# Shaping an antibody to a Mesorhizobium carrier protein

The target is a carrier domain-containing protein from Mesorhizobium sp., possibly just one domain of it: MGGMKLIREVYTGVDWPLLDSFGEHRPSRLMQDQVTEAIYAAIEEVNLQLPHEQRLEKSLQTRFFGPDGSGLDSLGLVNLIVLVEQKVEEHAGKSISLVNDEVMSLSDSPFESVAKLSNFITSQLQS

The starting binder is an antibody Fv: VH: EVQLVESGGGLVQPGGSLRLSCAASGFNLGMFDMVWVRQAPGKGLEWVAFIRLFTDNKYYADTMKGRFTISRDNSKNTLYLQMNSLRAEDTAVYYCTRFGPLKELRNVWGQGTLVTVSS VL: DIQMTQSPSSLSASVGDRVTITCSASSSVSYVYWYQQKPGKSPKPWIYRTSNLYSGVPSRFSGSGSGTDFTLTISSLQPEDFATYYCQHYSSSSYTFGQGTKVEIK

The site includes a helical stretch from Ser74 to Val82, loop residues such as Phe65 and Asp73, and the segment from Val99 to Phe111. Binder residues carry H: or L: for the heavy or light chain, each numbered sequentially, and target residues have no prefix.

Every structure and binding effect here is a computational prediction, not a measurement. Each round is compared with the reference, the best design up to that point.

## The heavy-chain loops

Does H:Phe27Asn + H:Arg52Thr + L:Ser91Val bind less or more avidly than the reference? Less avidly, the prediction says. In CDR-H2, H:Arg52 lies against Asp73, whereas threonine only brushes Ser74. H:Asn27 grazes Ser105 as phenylalanine does, and L:91 makes no lasting contact either way. H:Leu53 loses Phe65, though H:Asp33 gains a hydrogen bond to Ser74. Removing a positive charge beside an aspartate may hurt, but the three substitutions cannot be separated.

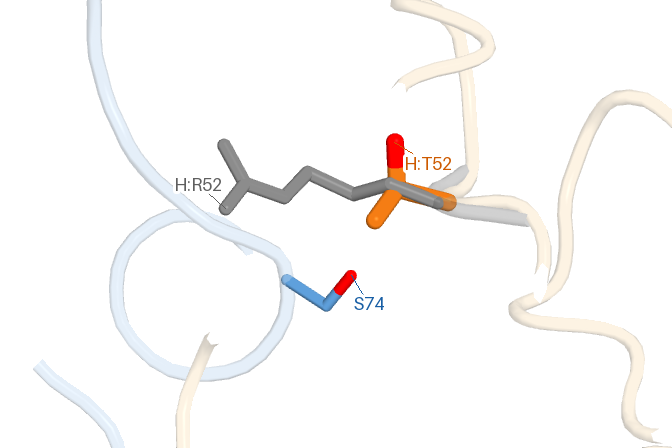
H:Arg52Thr near Ser74, with the old binder laid onto the new pose; close-ups show old side chains in gray, new ones in orange and target residues in blue. In every panel, a dashed line is a polar contact in that particular model; the discussion ignores those that don't recur across predictions.

Should we expect H:Leu105Phe to boost binding? No, expect a decline. This CDR-H3 leucine rests on Val99, Asn100 and Met104. Phenylalanine keeps Val99 and Met104, trading Asn100 for Val78 and Ile81. Those greasy neighbors look suitable, so perhaps the rigid ring fits less comfortably than leucine.

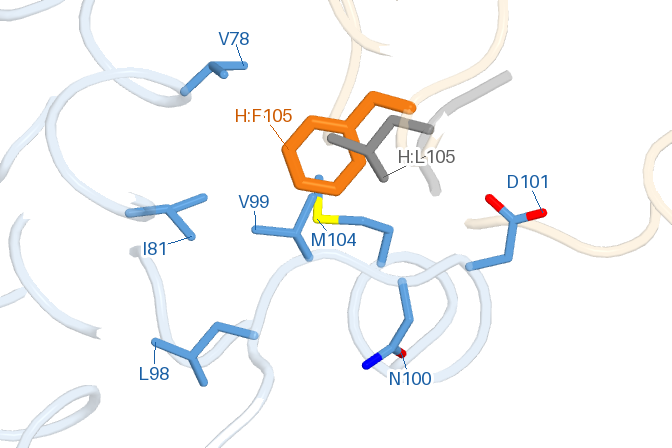
H:Leu105Phe among Val78, Ile81, Val99, Asn100 and Met104.

Does H:Phe54Trp cost us anything in binding? No, predicted binding holds about level. Both CDR-H2 rings sit against Phe65, and tryptophan also reaches Ser109 and Glu112. There seems to be room for a larger aromatic but no reward for it, so phenylalanine stays.

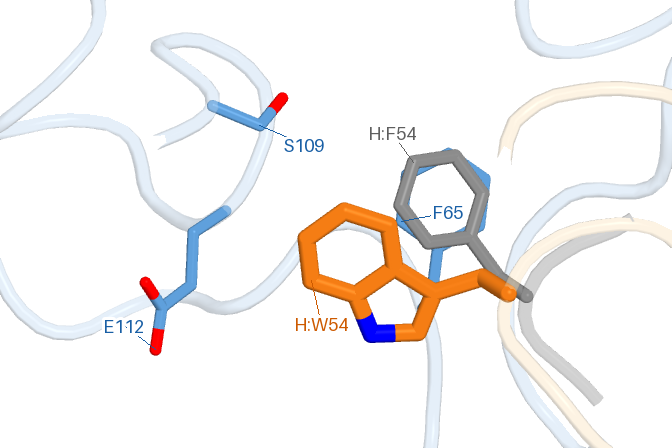
H:Phe54Trp with Phe65, Ser109 and Glu112.

We need a binder at least as good as the reference, so does H:Met31Tyr clear that bar? Yes, and it is predicted to surpass it. In CDR-H1, methionine touches Met104 and Ser109. Tyrosine keeps both, adds Leu106 and hydrogen-bonds to the backbone of Leu106, Ser107 and Ser109. H:Asn28 gains a backbone-to-backbone hydrogen bond with Met104, while H:Leu105 lets go of Asn100. A ring tipped with a hydroxyl plausibly suits this mix of greasy side chains and exposed backbone. This variant becomes the reference.

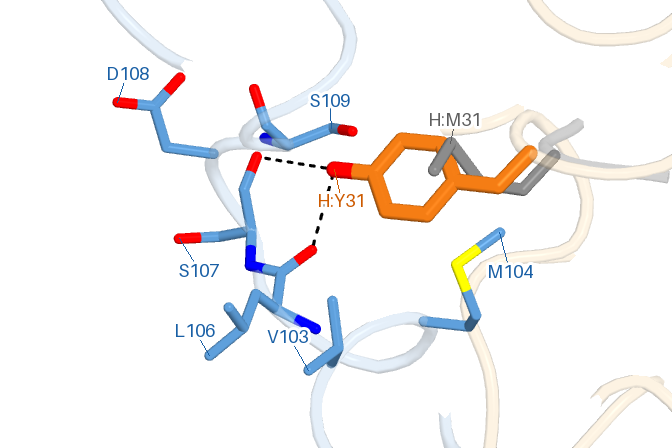
H:Met31Tyr beside Met104, Leu106, Ser107 and Ser109.

Is H:Arg98Lys a weaker or a stronger binder? Weaker, as modelled. This CDR-H3 arginine forms a salt bridge with Asp101, while lysine finds no stable partner. The charge is the same, so arginine's reach and broad, forked tip probably matter.

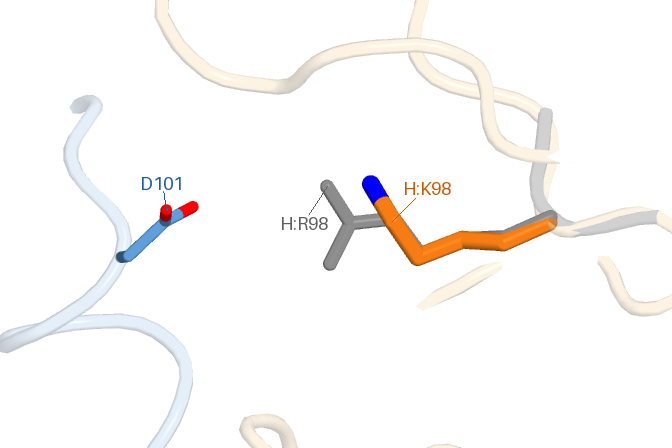
H:Arg98Lys and Asp101.

Is a boost likely from H:Thr55Val? No, expect essentially no change. In CDR-H2, threonine skims Phe65 and Gly66. Valine, with a methyl in place of the hydroxyl, settles against Phe65, and H:Arg52 gains a hydrogen bond to the Leu72 backbone. These additions bring no clear benefit, and the reference keeps threonine.

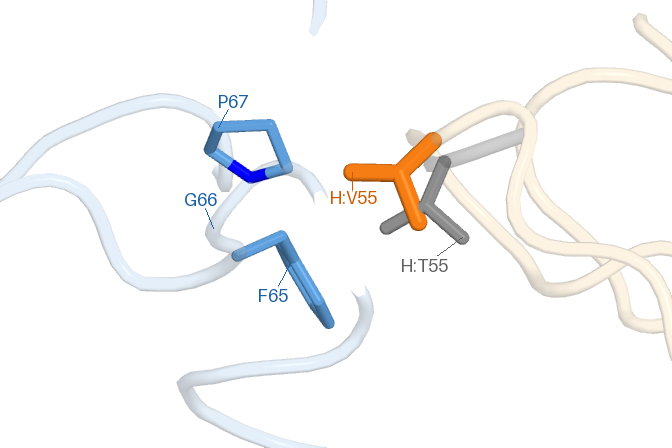
H:Thr55Val next to Phe65, Gly66 and Pro67.

## CDR-L3 and the heavy-chain contacts near Met104

Is there a price for H:Tyr31Met + H:Leu105Phe + L:Ser92Glu? Yes, a large loss of binding is predicted. The variant cannot be placed reliably on the target, so its contacts are unknown. It removes the tyrosine that bonds to the target backbone, repeats the unfavorable phenylalanine, and puts an acid where L:Ser92 meets Asp73. All three could contribute.

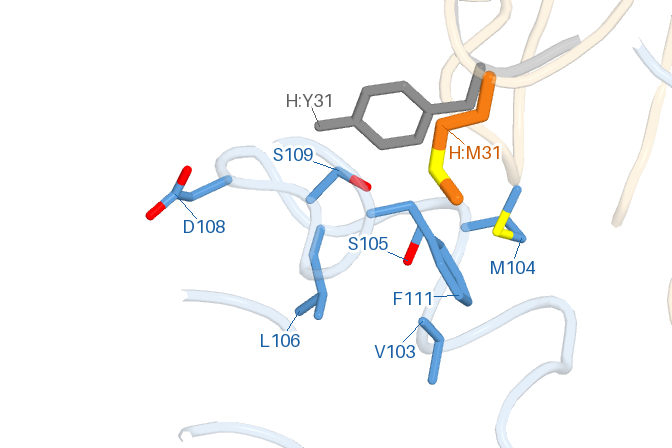
H:Tyr31Met near Met104, Leu106 and Ser109, with the variant laid onto the earlier design's pose.

Does L:Ser92Asp at least match the reference? No, it falls short in the prediction. Serine nestles against Asp73, but aspartate hardly reaches it, as we might expect of two negative charges. H:Arg52 and L:Tyr90 lose their hydrogen bonds to the backbone of Gly69 and Ser74, respectively. New packing of H:Phe54 on Phe111 and L:Tyr31 on Leu75 apparently does not compensate.

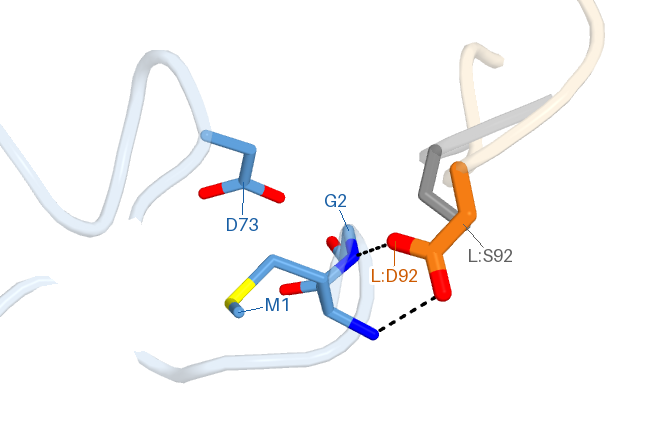
L:Ser92Asp with Asp73, Met1 and Gly2, the old binder laid onto the new pose.

Does L:Tyr90Asp hold the target less or more avidly? Less avidly, by computation. This CDR-L3 tyrosine covers Ser74 and Leu75 and hydrogen-bonds to the Ser74 backbone. Aspartate keeps only a glancing touch on Leu75, and H:Tyr31 and H:Arg52 also shed hydrogen bonds. The likely trouble is losing the ring and its hydroxyl while bringing another acid near Asp73.

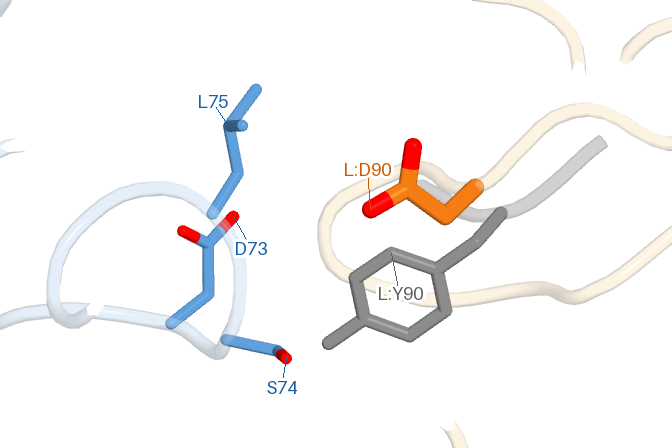
L:Tyr90Asp beside Asp73, Ser74 and Leu75.

Should H:Asn28Leu strengthen binding? No, a decline is expected. The backbone bond from this CDR-H1 position to Met104 survives, and leucine adds packing on Ser105. H:Tyr31 trades its bonds to Ser107 and Ser109 for one to the Val103 backbone and a contact with Phe111. The contacts offer no clear cause, though leucine may be a poor match for a polar spot.

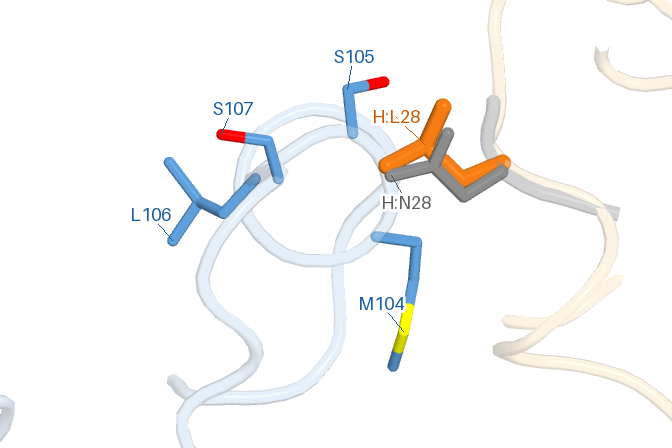
H:Asn28Leu alongside Met104, Ser105, Leu106 and Ser107.

## Around Leu75 and Phe65

Do we give up any binding with H:Thr55Val + H:Leu102Arg + L:Ser91Gly? No, the prediction shows a gain. In CDR-H3, H:Leu102 touches only Val78, whereas arginine lies along Leu75 and Val78 and hydrogen-bonds to Asn79. Its long stem and polar tip seem suited to that helix face. H:Val55 again meets Phe65, and L:Gly91 drops serine's faint contact with Asp73.

Elsewhere, H:Tyr31 and H:Phe54 both reach Phe111, and H:Pro101 meets Ser74. H:Tyr31 loses its bonds to Ser107 and Ser109, and H:Arg52 its bond to Gly69, so those appear dispensable. Valine alone is neutral, which makes arginine an attractive explanation, but glycine or the combination could be responsible. All three enter the reference.

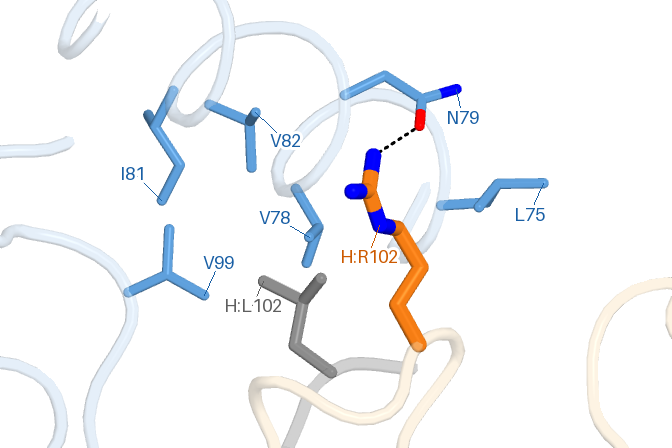
H:Leu102Arg against Leu75, Val78 and Asn79.

Is L:Arg49Thr at least as good as this new reference? Yes, and it is predicted to be better. Both residues at this CDR-L2 position pack against Leu75, so the contacts do not explain the gain. Possibly a compact, uncharged side chain sits more easily beside that leucine and H:Arg102. Threonine is carried forward.

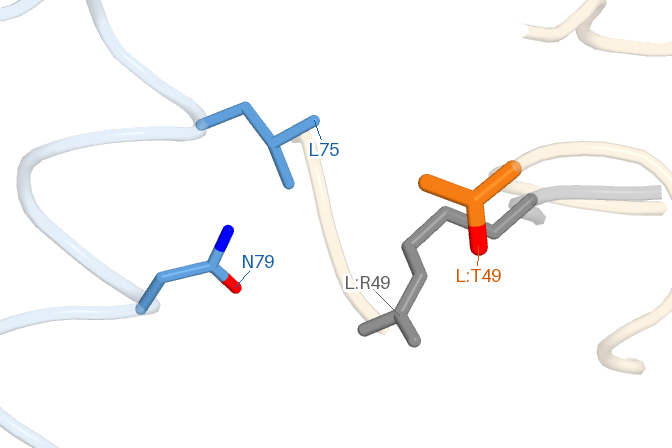
L:Arg49Thr near Leu75 and Asn79.

Does H:Phe54Ser bind less or more avidly? Far less avidly, according to the prediction. Phenylalanine spans Phe65, Ser109 and Phe111, and serine retains only Phe65. H:Tyr31 also loses Met104 and its bond to Leu106, and the H:Gly26 backbone loses a bond to Ser105. Since tryptophan is tolerated here, aromatic bulk probably fills this patch and helps seat CDR-H1.

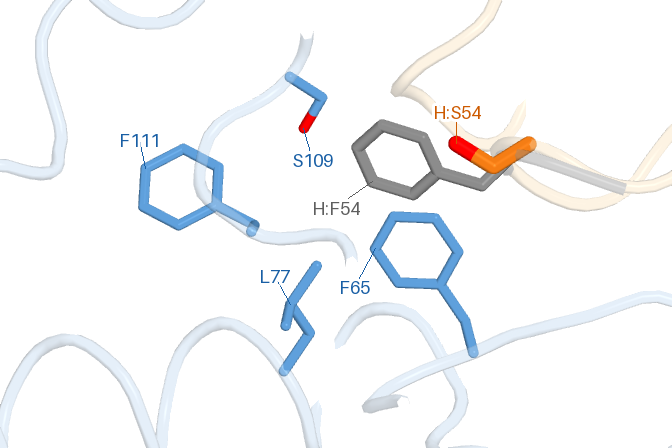
H:Phe54Ser among Phe65, Leu77, Ser109 and Phe111.

Can we expect a boost from H:Tyr31Lys + H:Phe54Tyr + H:Glu104Ile? No, expect weaker binding. H:Lys31 keeps Met104 but gives up Leu106, Ser109, Phe111 and the backbone hydrogen bond. H:Tyr54 holds Phe65, swaps Phe111 for Glu112 and hydrogen-bonds to Ser109. In CDR-H3, H:Ile104 keeps Val99 and exchanges Val82 for Val78. H:Asn28 shifts its backbone bond from Met104 to Ser105, and H:Val2 and H:Gly26 lose contacts. Losing H:Tyr31 is a reasonable suspect, though this round does not isolate it.

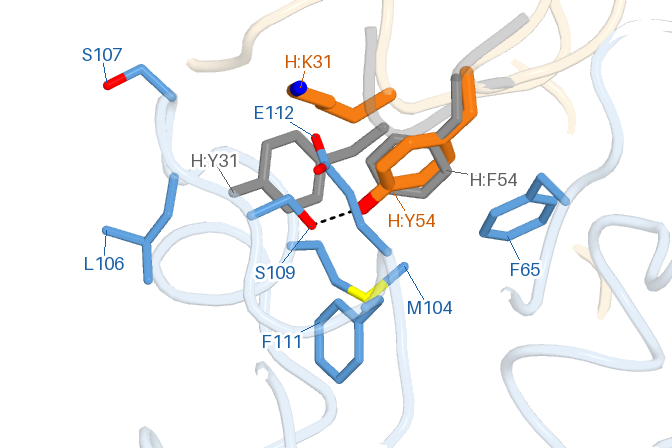
H:Tyr31Lys + H:Phe54Tyr with Phe65, Met104, Leu106, Ser109, Phe111 and Glu112.

Does L:Tyr31Trp sacrifice any binding? No, computed binding stays about the same. Either CDR-L1 ring rests on Leu75, and the larger one finds no new partner. Tyrosine stays.

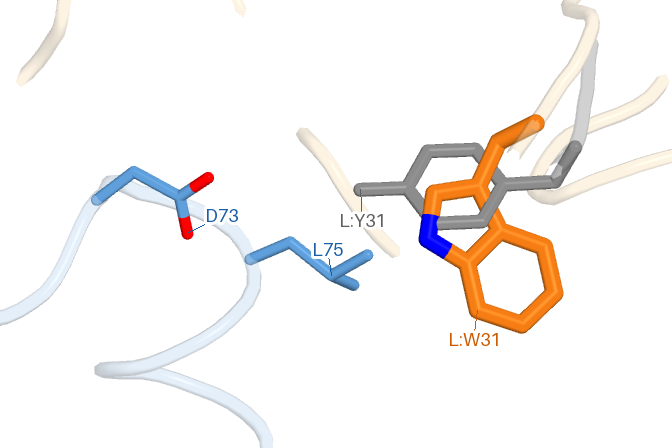
L:Tyr31Trp beside Asp73 and Leu75.

## The whole interface

The best design overall carries H:Met31Tyr + H:Thr55Val + H:Leu102Arg + L:Arg49Thr + L:Ser91Gly. It is predicted to bind far better than the start, with a confidently modelled interface.

Its sequence is: VH: EVQLVESGGGLVQPGGSLRLSCAASGFNLGYFDMVWVRQAPGKGLEWVAFIRLFVDNKYYADTMKGRFTISRDNSKNTLYLQMNSLRAEDTAVYYCTRFGPRKELRNVWGQGTLVTVSS VL: DIQMTQSPSSLSASVGDRVTITCSASSSVSYVYWYQQKPGKSPKPWIYTTSNLYSGVPSRFSGSGSGTDFTLTISSLQPEDFATYYCQHYGSSSYTFGQGTKVEIK

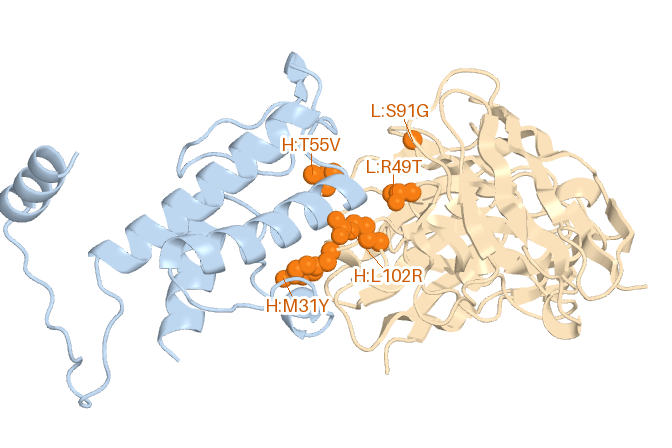
The final complex, with the target in pale blue, the binder in pale orange and side chains that differ from the start as orange spheres.

The predictions favor aromatics on the patch formed by Phe65, Met104, Leu106 and Phe111. Tyrosine at H:31 combines packing with a hydrogen bond to the Leu106 backbone, and H:54 calls for a ring, with phenylalanine sufficient. Nearby, they prefer asparagine to leucine at H:28, leucine to phenylalanine at H:105, and arginine to lysine at H:98, opposite Asp101.

Along the Ser74 helix, they favor tyrosine at L:90 and threonine over arginine at L:49. Arginine at H:102, reaching Asn79, also looks useful, though its support comes only in combination with H:Val55 and L:Gly91.

The changes to avoid, by these predictions, are acids in CDR-L3 near Asp73, a tiny side chain at H:54, and giving up H:Tyr31 or the H:Arg98 salt bridge. Enlarging the rings at H:54 or L:31 to tryptophan brings no predicted gain.